# Fitting a nanobody to an IDEAL domain-containing protein

A lone tryptophan sits on a strand of the target, an IDEAL domain-containing protein from Bacilli whose helices mix oily and acidic side chains.

Target sequence: MGNLIVADQKGIQFQCLSHGYKKENLVCHSLFLKQGELLTITNRKKYIVNVGWFILIQTNNNIEEFVFVEELEEALNNEQIMDEIDCMLKISSISYYLDQSLVSRNKEEFLKFSALRNELAFLYEQLSGKVLIES

Starting nanobody: EVQLVESGGGLVQPGGSLRLSCAASGFSFGLYRDSWVRQAPGKGLEWIGRITTDNNPSYNPSLKSLVTISRDNSKNTLYLQMNSLRAEDTATYYCARSELTPYGLEEIWGQGTTVTVSS

Backbone model:
């Protein structure tokens, strides 16, 4: 079972199903999750005619909500939420630019990328339960 | 359940090119993202890149000039094209899939294929 973490510093807002079974009577509400909150995608889903699939997520605060699947996919593609592999790929990218900032002796970029790398390493450790070993 | 099998590894001379394949089999829900990862002997994992279901690849910037990731959806196969290979590219290469399923977010890895660049 995979987990996701909210990576966007501003957090993320999802439209969640309240009531309804078709487009004309669909009622939704907003769920806001702050950076560092974990999501577990469960095995429960609902189809709303002419709208699409909703899947039940569980937060680390034991909140369960049916979230529009297209919003989850968009959030993954925009790196607003991340899985373990997204985190590792992003950490590799930040580490590369951190190294470049040392070569160029750019103190501003060094401090920026160092802080971003520390932030992502923390998120990765929260999500995976593993310690980032790569130096 | 999806299964991934890498192939196309082998011995290649420096400066050569090689295309690795990752064949996916089994049922897929269609909401997945595929990755190539490598591990050199005695080293940790190094992510090469990832491709989304809309065929939009992203790459580790240190490798971007050397590799191309693509998919052939008709064959359910992911590809990694590698050019201008160097001894440091010797590694076991894995494909991995992250798929959003009714059973949760599932991560599946292949068994790996070994590339040796001999100078």
């Amino acid at each position: 079972m995979g987990n996701l973490i909210v990576a966007d510093q501003k957090g993320i807002q999802f439209q969640c199903l309240s009531h309804g079974y078709k487009k004309e009577n669909l009622v939704c509400h907003s769920l806001f999750l702050k950076q560092g909150e974990l999501l577990t995608i469960t095995n429960r889903k609902k189809y709303i005619v002419n709208v699409g699939w909703f899947i039940l997520i569980q937060t680390n605060n034991n909140i369960e909500e049916f979230v529009f699947v297209e919003e989850l996919e968009e959030a993954l593609n925009n790196e607003q939420i991340m899985d373990e592999i997204d985190c590792m790929l992003k950490i590799s990218s930040i580490s590369y630019y951190l190294d470049q900032s040392l070569v160029s002796r750019n103190k501003e970029e060094f401090l920026k990328f160092s802080a971003l790398r520390n932030e992502l390493a923390f998120l990765y450790e929260q999500l995976s339960g593993k310690v980032l070993i790569e130096s | 359940e999806v299964q991934l099998v890498e192939s196309g590894g082998g011995l290649v001379q420096p400066g050569g090119s090689l295309r690795l394949s990752c064949a996916a089999s089994g049922f897929s829900f269609g909401l997945y993202r595929d990755s190539w990862v490598r591990q050199a002997p005695g080293k940790g994992l190094e992510w090469i890149g990832r491709i989304t279901t809309d065929n939009n690849p992203s790459y580790n910037p240190s490798l971007k000039s050397l590799v191309t990731i693509s998919r052939d959806n008709s064959k359910n196969t992911l590809y990694l094209q590698m050019n201008s290979l160097r001894a440091e590219d010797t590694a076991t290469y894995y494909c991995a899939r992250s798929e959003l399923t009714p059973y949760g977010l599932e991560e599946i890895w292949g068994q790996g294929t070994t590339v040796t660049v001999s100078s």

All structures and outcomes here were computed, and none was measured in an experiment. Numbering runs sequentially along each chain, without an antibody scheme. Each candidate carried one mutation in the parent sequence, the best nanobody up to that point.

## 1. L105Y

The binder's Leu105, in the CDR3 loop, rested against target Gly2 and Leu4. Tyrosine was predicted to strengthen binding and was kept. It retained Leu4, reached target Asn3, Ile41 and Leu76, and hydrogen-bonded to Asp83, probably filling the space better while adding a polar anchor.

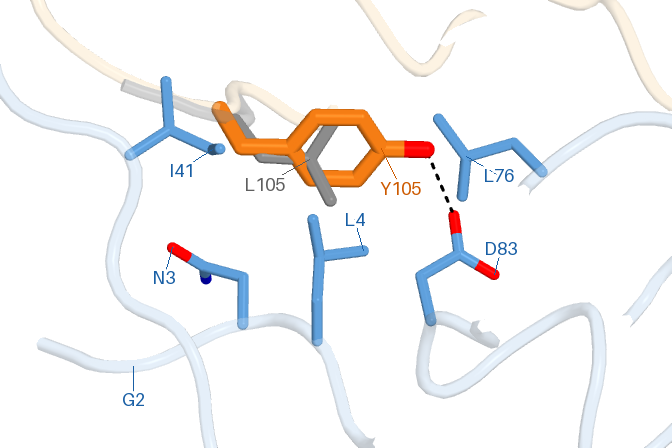
L105Y near target Leu4, Ile41, Leu76 and Asp83, with the old side chain gray, the new one orange and target residues blue. Throughout, dashed lines are the polar contacts of just the one model drawn; a bond that most other predictions lack is treated as absent in the text.

## 2. P102F

Pro102, also in CDR3, leaned on target Lys45. With phenylalanine, predicted affinity was essentially unchanged, so proline stayed. The larger ring met the same lysine and found no new partner.

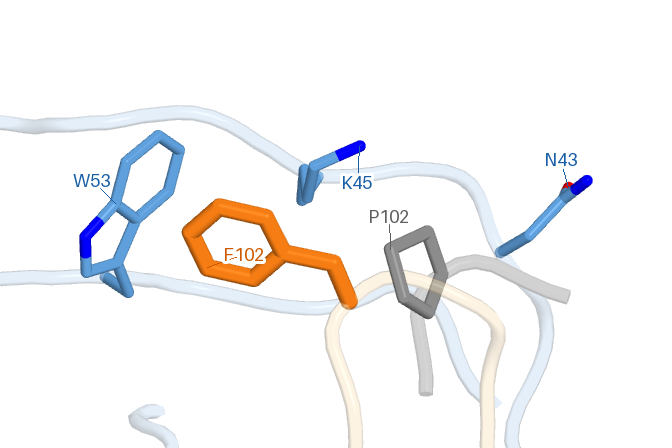
P102F with target Asn43, Lys45 and Trp53.

## 3. Y105D

The binder's Tyr105 lay against target Leu4, Ile41 and Leu76 and bonded to Asp83. Aspartate sent computed binding sharply down. No reliable bound structure emerged, but a short acid plausibly suits neither oily neighbors nor another aspartate.

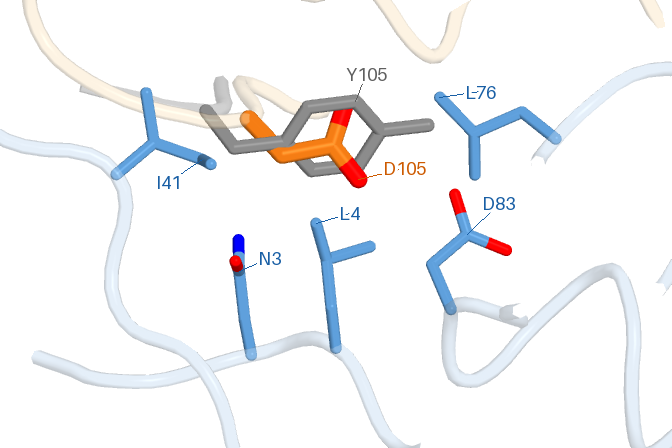
Y105D with target Leu4, Ile41, Leu76 and Asp83.

## 4. R33L

Arg33 in CDR1 touched target Leu76 and formed salt bridges with Asp83 and Asp86. Leucine was predicted to weaken binding greatly. The nanobody could not be placed with confidence, perhaps because leucine cannot pair with either acid.

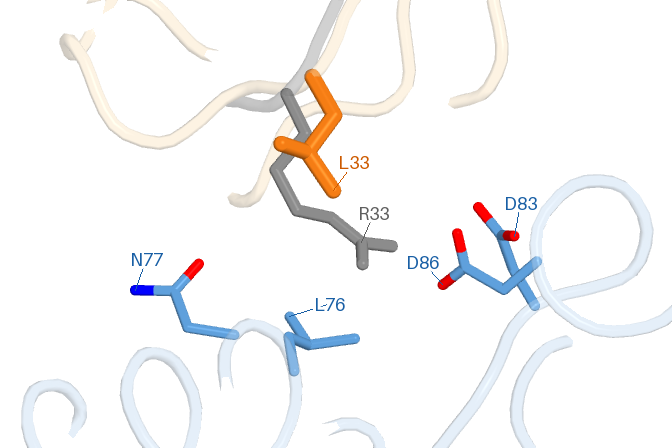
R33L with target Leu76, Asp83 and Asp86.

## 5. L31Y

Leu31 in CDR1 sat against target Glu73. Predicted affinity increased with tyrosine, which entered the parent sequence. It added contact with target Leu76 and a hydrogen bond to Asn77, apparently outweighing a lost bond between binder Ser98 and target Asp83.

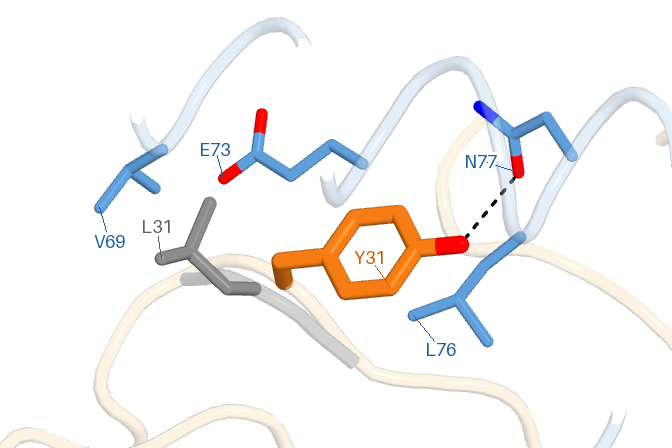
L31Y with target Glu73, Leu76 and Asn77.

## 6. Y105F

This mutation removed the hydroxyl through which binder Tyr105 bonded to target Asp83. Computed binding went down. Phenylalanine kept the same packing partners, suggesting that the hydroxyl itself mattered, even though binder Ser98 regained its bond to that aspartate.

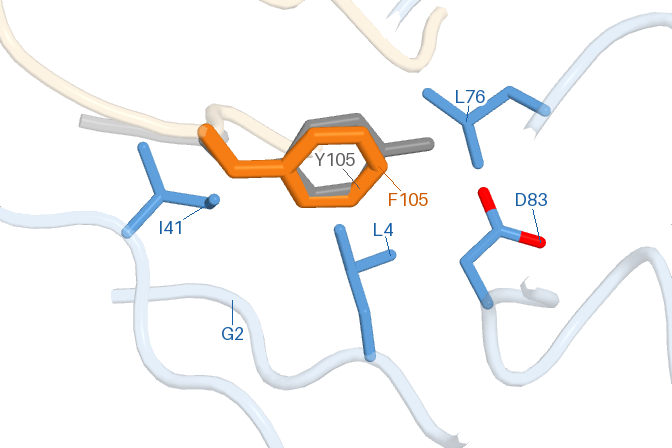
Y105F with target Gly2, Leu4, Ile41 and Asp83.

## 7. R33Y

Tyrosine replaced binder Arg33, which still paired with target Asp83 and Asp86. Predicted affinity decreased steeply, and the modelled complex was too uncertain to interpret. As with leucine, the missing positive charge was a likely cause.

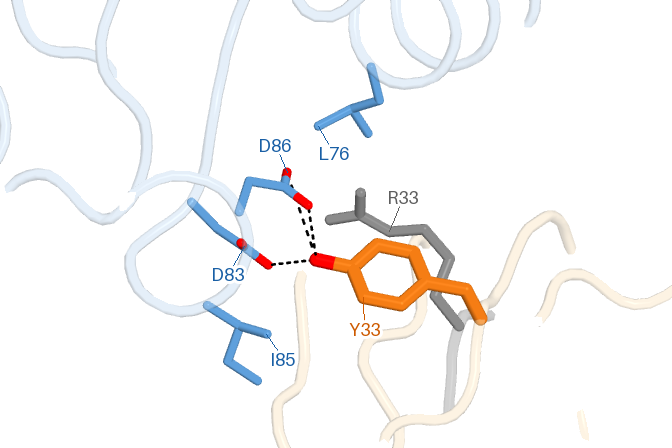
R33Y with target Leu76, Asp83, Ile85 and Asp86.

## 8. T52K

Thr52 in CDR2 only grazed target Asn77. Computed binding went up with lysine, and the mutation was carried forward. Lys52 formed salt bridges with target Glu79 and Asp86 and bonded to the Leu76 backbone, so its reach and charge probably suited this acidic patch. Meanwhile, binder Arg33 traded its aspartates for target Glu73 and Asn77.

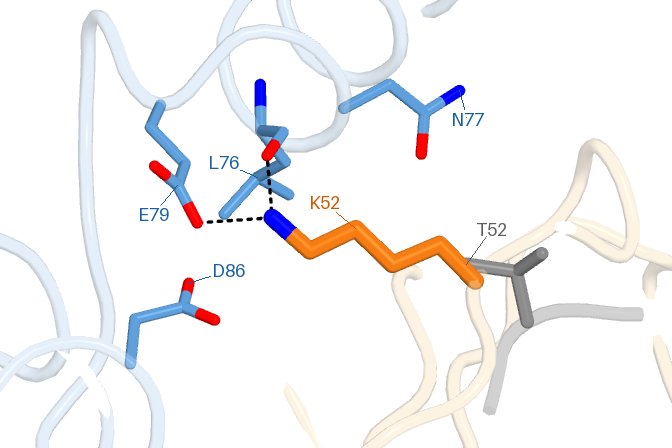
T52K with target Leu76, Asn77, Glu79 and Asp86.

## 9. P102E

This candidate put glutamate in place of binder Pro102, against target Lys45. It was predicted to weaken binding substantially. Glutamate touched the lysine without forming a salt bridge, while binder Arg33, Trp47 and Leu100 lost contacts. Since phenylalanine was tolerated, the charge may have been the problem, though the local contacts do not explain why.

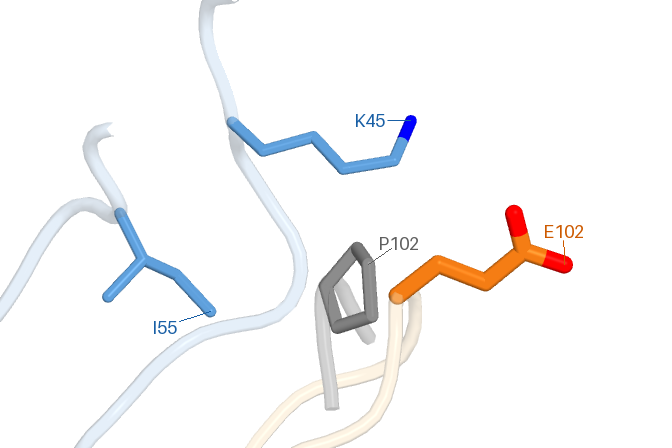
P102E with target Lys45 and Ile55.

## 10. T53H

Thr53 in CDR2 hydrogen-bonded to target Glu73. Histidine brought a large decrease in predicted affinity. That bond survived, but neighboring binder Lys52 lost its links to target Leu76 and Asp86, hinting that the bulkier ring displaced the loop.

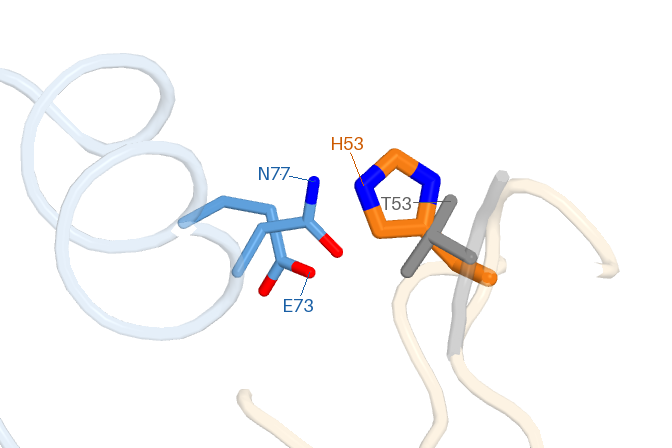
T53H with target Glu73 and Asn77.

## 11. S35Y

Ser35 in CDR1 made only glancing contact with target Ile85. With tyrosine, computed binding went far down. The ring packed against Ile85 and bonded to target Asp86, but binder Arg50 lost its hold on Asp83 and Ile85 and paired with Glu79. The new contacts probably came at the expense of better ones.

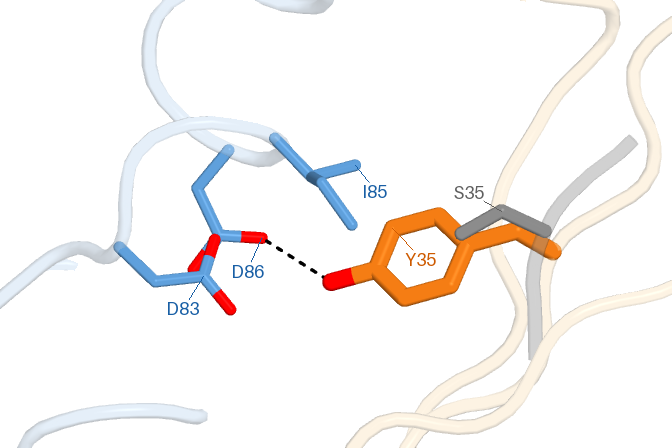
S35Y with target Asp83, Ile85 and Asp86.

## 12. Y31V

In the current parent sequence, Tyr31 lay along target Val69, Glu70 and Glu73, bonding to Glu70. Predicted affinity decreased markedly with valine. It merely brushed Glu73, and binder Arg33 and Lys52 also lost contacts. Like the original leucine, valine seemed to lack tyrosine's reach and polar tip.

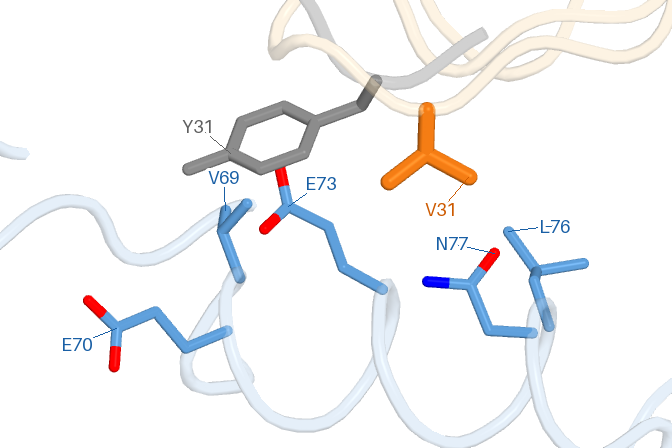
Y31V with target Val69, Glu70 and Glu73.

## 13. G30W

Gly30 in CDR1 had no consistent contact with the target. Tryptophan was predicted to strengthen binding and joined the parent sequence. It settled against target Trp53, Ile55 and Val69, probably burying a hydrophobic patch that glycine could not cover. Binder Tyr31 returned to target Leu76 and Asn77, while binder Arg33 and Lys52 gave up some polar contacts.

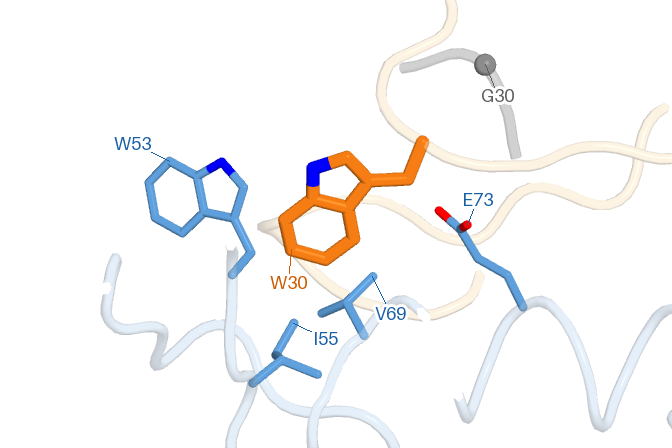
G30W with target Trp53, Ile55 and Val69.

## 14. N56T

Asn56 in CDR2 lacked a lasting partner on the target. Computed binding stayed about level with threonine, so asparagine remained. Threonine found no partner either, which fits a position outside the interface.

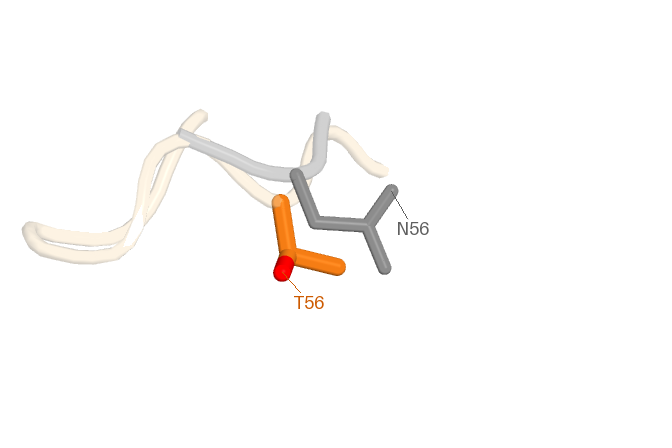
N56T, with no target residue close enough to be drawn.

## 15. R50L

Arg50 in CDR2 formed salt bridges with target Asp83 and Asp86 and rested on Ile85. Leucine was predicted to weaken binding severely. It touched target Leu89 instead, and binder Lys52 lost its bridge to target Glu79. An oily contact apparently could not replace the charge pairing.

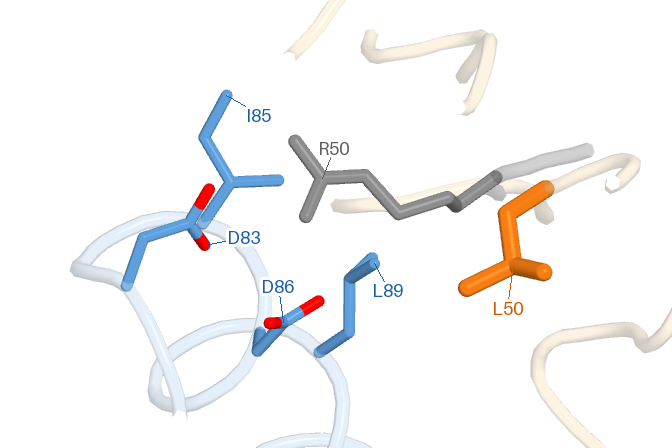
R50L with target Asp83, Ile85, Asp86 and Leu89.

## The final design

The best design was candidate 13, which combined G30W, L31Y, T52K and L105Y. Its predicted affinity was far above that of the starting nanobody, and its interface was modelled with confidence.

Final sequence: EVQLVESGGGLVQPGGSLRLSCAASGFSFWYYRDSWVRQAPGKGLEWIGRIKTDNNPSYNPSLKSLVTISRDNSKNTLYLQMNSLRAEDTATYYCARSELTPYGYEEIWGQGTTVTVSS

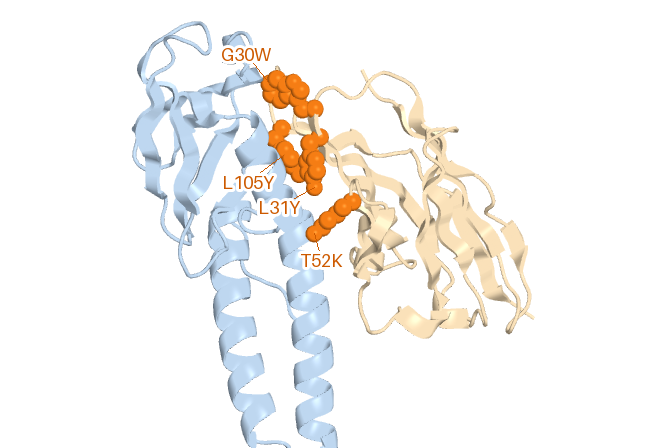
The final complex, with the target pale blue, the binder pale orange and side chains that differ from the start as orange spheres.

## What this target wants

The predictions favor long, positively charged side chains facing the target's acids. In the final model, binder Arg33 and Arg50 both paired with target Asp83 and Asp86, and binder Lys52 paired with target Glu79.

Around those charges, they favor aromatic rings: tryptophan at binder position 30 for the patch around target Trp53, and tyrosines at binder positions 31 and 105, which packed against target Leu76 while bonding to Asn77 and Asp83, respectively. The binder's framework residues Trp47 and Pro61 covered the target helix from Ile85 to Tyr97, though neither was varied.

The predictions argue against removing either arginine's charge, trimming either tyrosine, or placing acids at binder positions 102 and 105. They also disfavor bulky rings at binder positions 35 and 53, where new contacts came with the loss of nearby salt bridges.